The target was a rhodanese-like domain-containing protein from Candidatus Onthousia.

Target sequence: MEIDYEEIKYLNNPNIIDIREHYLYERGHLKGSINIPLRVLRTMPDKYLSFDKIYYLICETGFNSKRLSTILNNKGYHTYSIKSGYEK

Starting nanobody, numbered sequentially along the chain: QVQLVESGGGLVQAGGSLRLSCAASGSISSDNSMGWYRQAPGKQRELVAAIDSDGNTYYADSVKGRFTISRDNAKNTVYLQMNSLKPGDTAVYYCNLIDWGSPDVSDYWGQGTQVTVSS

All structures and binding effects here were computed rather than measured, and may be mistaken.

Within the binder, the CDR2 substitution D54K was predicted to decrease affinity sharply. D54 had formed a salt bridge with the target's R67, and with lysine there the complex could not be modelled reliably. A positive side chain facing arginine probably turned attraction into repulsion. The starting design remained the running best.

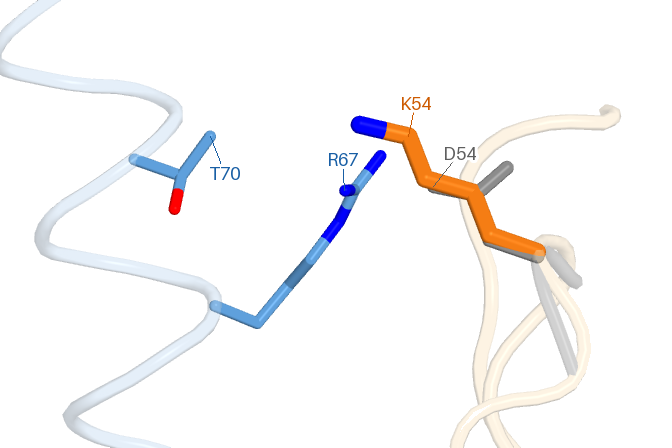
D54K overlaid on the earlier pose near target R67 and T70, with the old side chain gray, the new one orange and target residues blue. In every panel, a dashed line is a polar contact in that particular model; a bond that most other predictions lack is treated as absent in the text.

On a quick pass, W100N in CDR3 seemed to hurt predicted binding badly. The tryptophan had rested against the target's L38, R42, N64, R67 and I71, with a backbone hydrogen bond to R42. The variant had no dependable placement, presumably because a small, polar asparagine could not cover the same surface as the broad indole ring. W100 was kept.

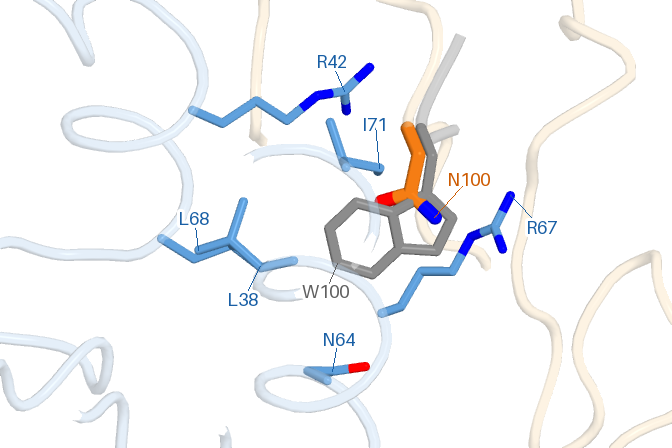
W100N overlaid on the earlier pose among target L38, R42, N64, R67, L68 and I71.

When the binder took on I51V and N56D in CDR2, its predicted engagement with the target was enhanced. Position 51 only grazed the target's F63 before and after, while position 56 went from grazing F63 to forming a salt bridge with target K66. Binder V105 also traded its contacts for a backbone hydrogen bond to target R42. The new charge pair was a plausible cause, though this design did not separate the substitutions. Both entered the running best.

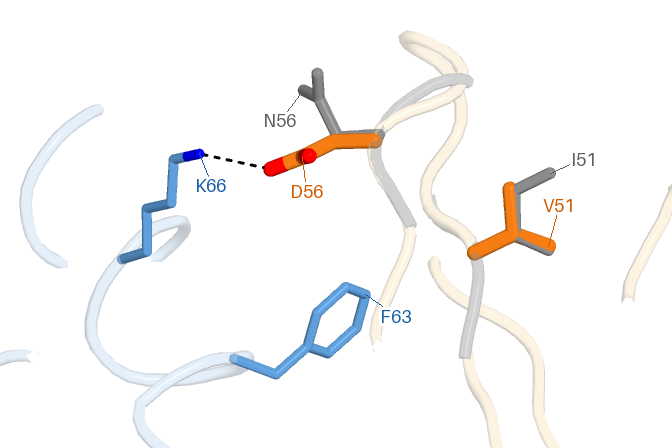
N56D and I51V with target F63 and K66.

With D56T in CDR2 and S106N in CDR3, the binder was expected to bind far less tightly. D56 had paired with the target's K66, and S106 had lain against target R39. No reliable complex emerged. Threonine could not supply the negative charge, but either substitution might have contributed, and both were dropped.

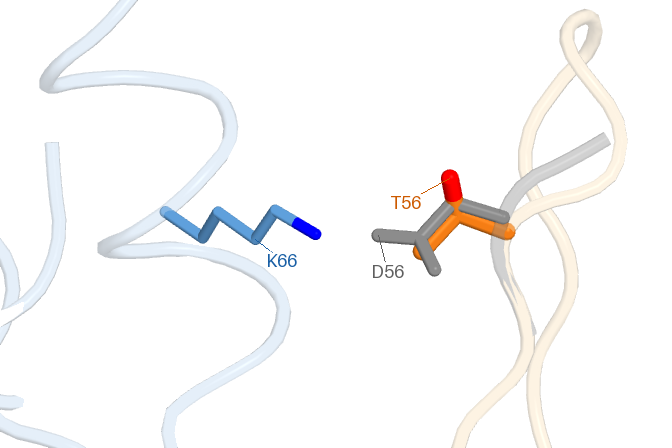
D56T with target K66.

The next design combined D31E in CDR1 with D52S in CDR2, and was predicted to be a looser binder than the running best. The longer glutamate kept the charge but lost the salt bridge to target R67, only brushing R67 and I71. S52 sat more closely against R67 than D52 had. Elsewhere, the binder's Q44 lost a hydrogen bond to target R27, and contacts with target R42 were rearranged. Neither substitution was kept.

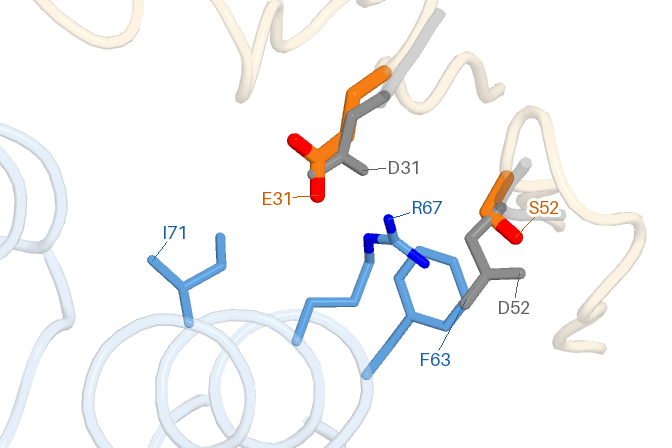
D31E and D52S with target F63, R67 and I71.

For the CDR3 variant carrying G101R and S102T, modelled engagement faded. Position 101 stayed at the fringe of target R42. T102 gained a backbone hydrogen bond to R42 and binder P103 gained one to target T43, while the Q44 bond to target R27 disappeared. An extra positive charge near R42 may have outweighed the gains, though the contacts did not establish this. The pair was discarded.

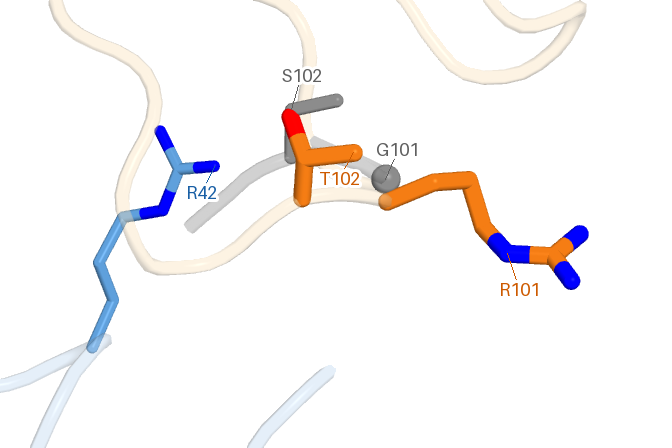
S102T and G101R with target R42.

The CDR2 substitution D56G greatly decreased the binder's predicted affinity. Glycine left no side chain to meet the target's K66, and the binder's position became uncertain. Because this change came alone, it suggested that the aspartate mattered, through its salt bridge or by keeping the loop less flexible. D56 stayed.

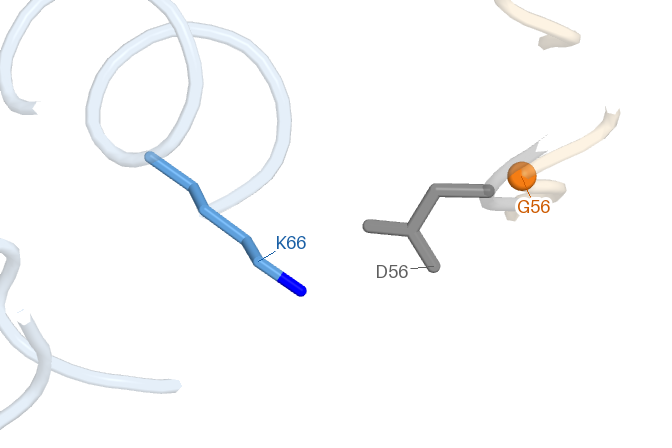
D56G with target K66.

At first look, D99Q in CDR3 seemed to hurt computed binding. D99 had made a backbone hydrogen bond to target R42, which Q99 hardly reached. The binder also lost hydrogen bonds from V105 to R42 and from Q44 to target R27. Removing an acid near an arginine-rich surface may have been costly even without a salt bridge, and the aspartate was retained.

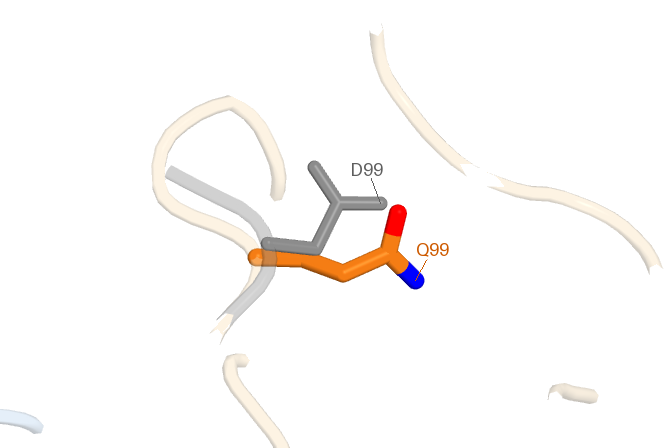
D99Q, with no target residue close enough to be drawn.

Once the binder took on I98L in CDR3, its engagement was predicted to be greatly enhanced. Isoleucine had only skimmed the target's L38, R42 and N64, whereas leucine settled against L38. Binder V105 also closed onto target L38, R39 and R42, although Q44 lost its bond to R27 and D99 and W100 each gave up a contact with R42. Branching farther from the backbone probably gave a better hydrophobic fit. This design became the running best.

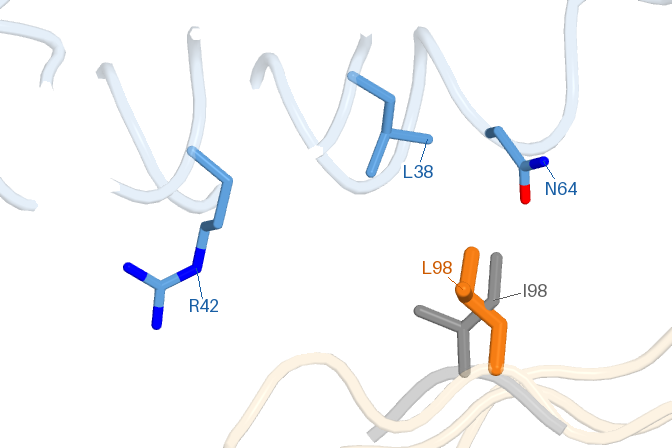
I98L with target L38, R42 and N64.

With V51I in CDR2 and D104S in CDR3, the binder was expected to bind less tightly. Restoring isoleucine left the faint contact with target F63 unchanged. S104 lost the backbone hydrogen bond that D104 had made to target R39, and removed a negative charge beside that arginine. This was a possible cause, but it was not isolated, and both were set aside.

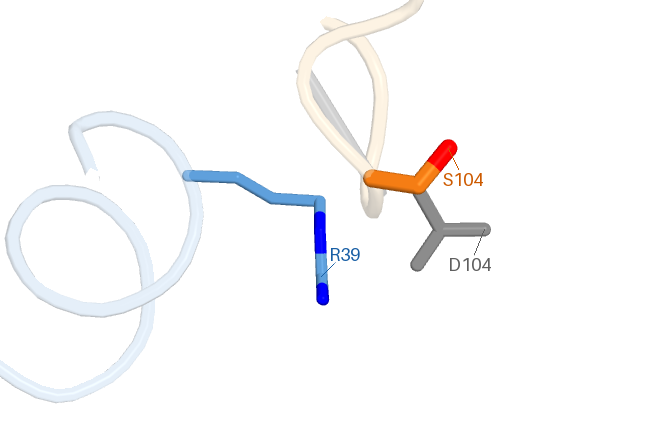
D104S with target R39.

D107E in CDR3 was evaluated next, and the result was predicted to bind about as tightly as the running best. D107 had only a marginal contact with target R39, and E107 had no consistent one. A peripheral position that kept its charge apparently had little to lose. The running best was unchanged.

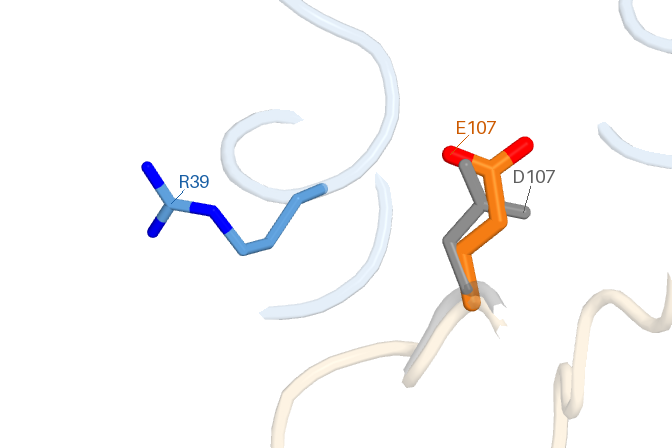
D107E with target R39.

The D54V variant's predicted engagement fell steeply. Valine in this CDR2 position lost the salt bridge to target R67 and found no lasting contact in its place. The binder shifted, and its V105 no longer leaned on target R39. Since both a neutral and a positive replacement had fared badly, the acid itself appeared important, and D54 was kept.

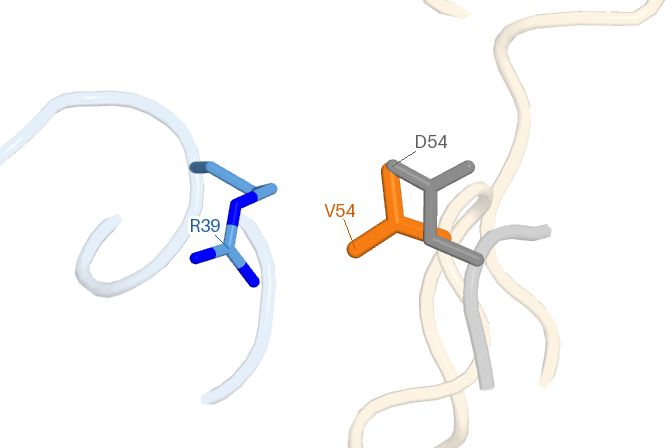
D54V, with the old binder overlaid on the new pose and target R39 drawn.

Within CDR1, D31E and S33M together decreased predicted affinity severely. D31 had paired with target R67, and the small S33 had fitted against target F63. The variant could not be placed with any certainty. Glutamate may again have missed R67, or methionine may have crowded F63. Neither was carried forward.

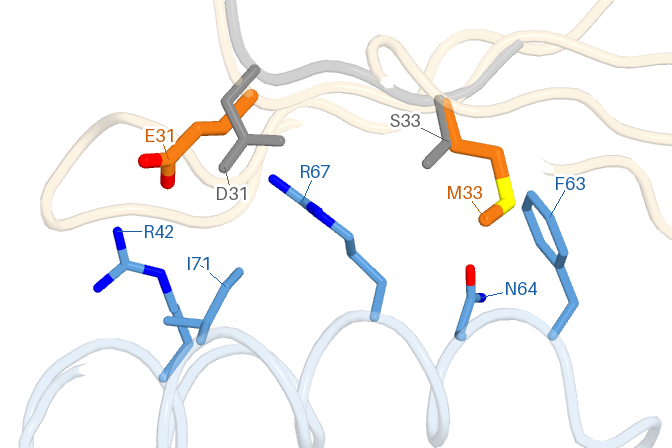
S33M and D31E overlaid on the earlier pose near target R42, F63, N64, R67 and I71.

A quick pass on N32Y in CDR1 suggested that it helped predicted binding. Neither asparagine nor tyrosine held a contact with the target. In CDR2, however, D52 now nestled against target F63 and R67, and S53 gained a hydrogen bond to R67. The effect therefore looked indirect, perhaps from the ring bracing the neighbouring loops. Y32 joined the running best.

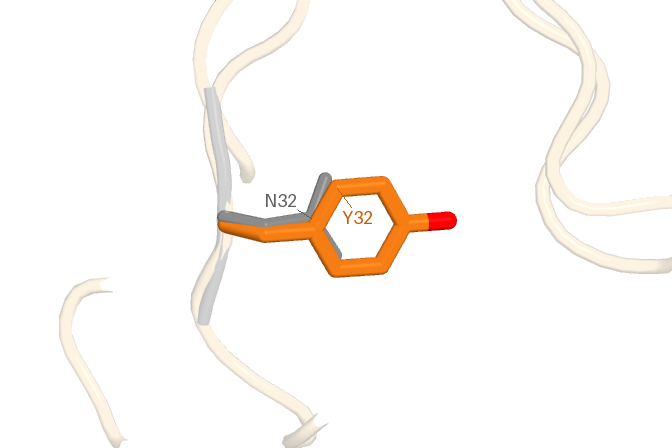
N32Y, with no target residue near enough to appear.

When the binder took on M34R in CDR1 and V51I in CDR2, its modelled engagement was impaired. Position 34 had no stable target contact either way, and position 51 still only grazed target F63. Binder D52 gained a salt bridge to target R67, but S33 lost its fit against F63. Position 34 usually points into a nanobody's core, so arginine may have disturbed the loop, though it was not tested alone. Both were dropped.

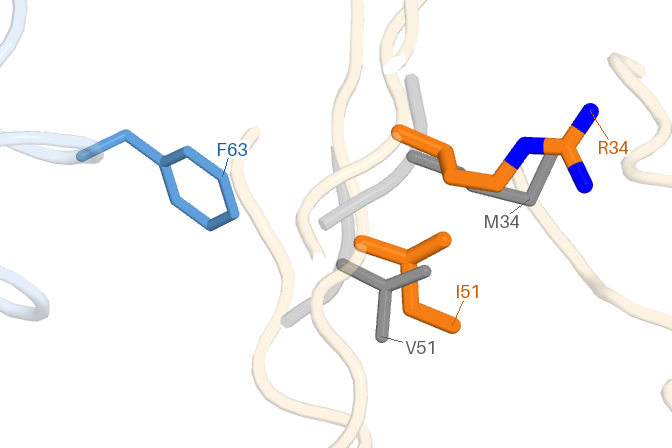
V51I and M34R with target F63.

With D31N in CDR1, the binder was expected to bind much less tightly. Asparagine still reached target R67, but made a hydrogen bond where aspartate had made a salt bridge. The two side chains are nearly the same size, so the loss pointed to the missing charge. D31 remained.

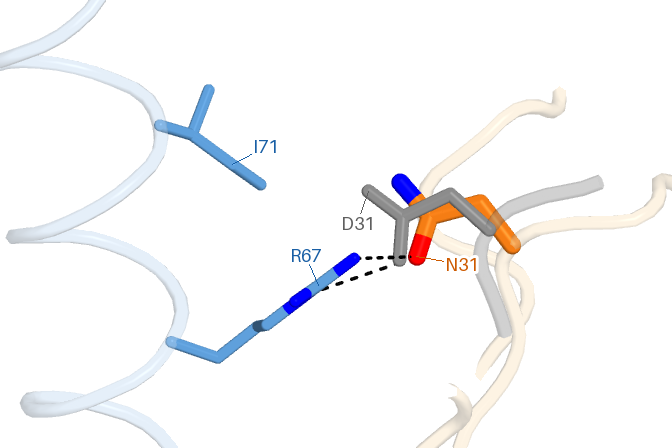
D31N with target R67 and I71.

The design carrying Y58N in CDR2 was predicted to be a far looser binder than the running best. The tyrosine had lain across the target's T61 and F63 and hydrogen-bonded to its K88. Asparagine yielded no trustworthy complex, probably because it lacked both the aromatic face and the reach. Y58 was retained.

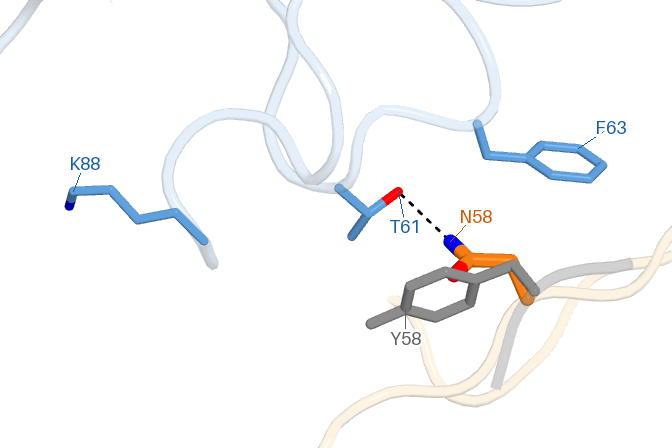
Y58N overlaid on the earlier pose near target T61, F63 and K88.

The D56N variant's computed engagement faded drastically. The CDR2 salt bridge to target K66 vanished, N56 made no persistent contact, and the binder adopted a different pose. This isolated reversal supported a role for the negative charge, although the starting design had accommodated asparagine here, so the cost probably depended on the other substitutions. D56 was kept.

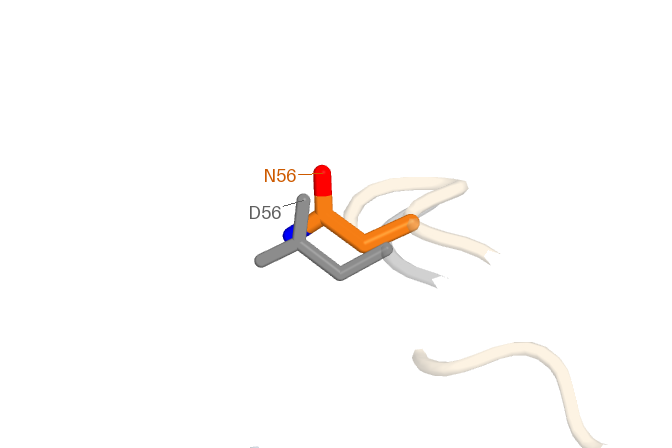
D56N, with the old binder overlaid on the new pose and no target residue close enough to be drawn.

Together, Y58D in CDR2 and S106E in CDR3 greatly decreased predicted affinity. D58 still met target T61 and F63 and added a hydrogen bond to T61, but lost the bond to target K88. E106 came just within reach of target R39, which S106 had no longer been contacting. Binder Q44 regained its bond to target R27, while D52 lost its close fit with R67. Loss of the ring would agree with the Y58N result, though S106E may have contributed. Neither was adopted.

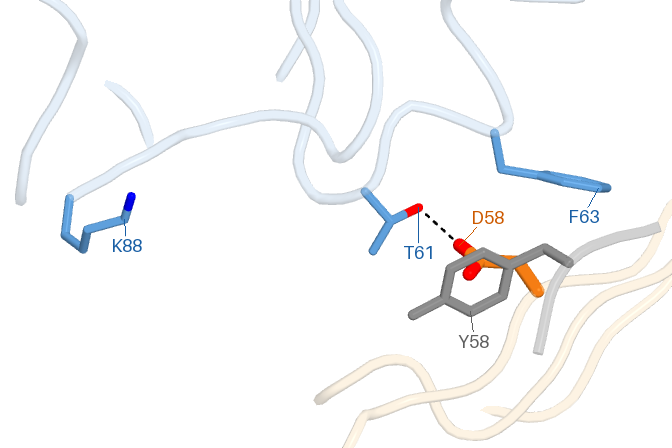
Y58D with target T61, F63 and K88.

The best design overall carried N32Y, I51V, N56D and I98L. It was predicted to bind far better than the start, with a confidently modelled interface.

Final sequence: QVQLVESGGGLVQAGGSLRLSCAASGSISSDYSMGWYRQAPGKQRELVAAVDSDGDTYYADSVKGRFTISRDNAKNTVYLQMNSLKPGDTAVYYCNLLDWGSPDVSDYWGQGTQVTVSS

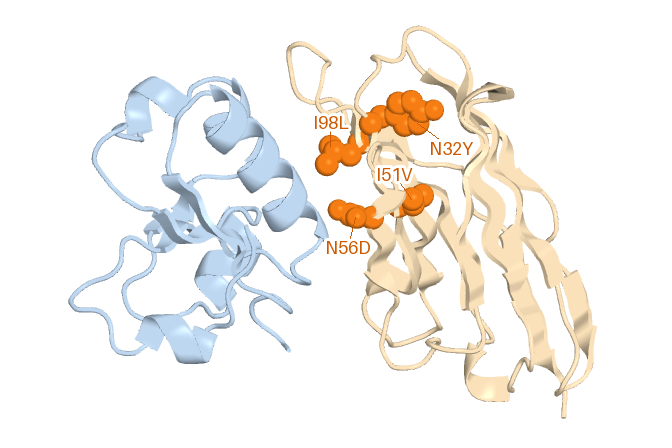
The whole final complex, with the target pale blue, the binder pale orange and side chains that differ from the start as orange spheres.

For this target, the predictions favored short acidic side chains facing a positively charged helix: binder D31 and D54 for target R67, and binder D56 for target K66. They also favored large aromatics, with binder Y58 over target T61 and F63 and reaching K88, and binder W100 across target L38, N64, R67, L68 and I71. Leucine at binder position 98 suited target L38, supported by binder V105 against target R39 and R42. Tyrosine at binder position 32 appeared to help indirectly, while the small binder residues S33 and A50 lay against target F63.

The predictions argued against neutralizing the three key aspartates, reversing the charge at 54, or replacing Y58 or W100 with small polar residues. Glutamine at 99 was also disfavored, as were, in paired substitutions only, glutamate at 31 and arginine at 34 or 101. Added acids or hydrogen bonds did not by themselves ensure a predicted gain, which seemed to depend on well-placed charge and close hydrophobic fit.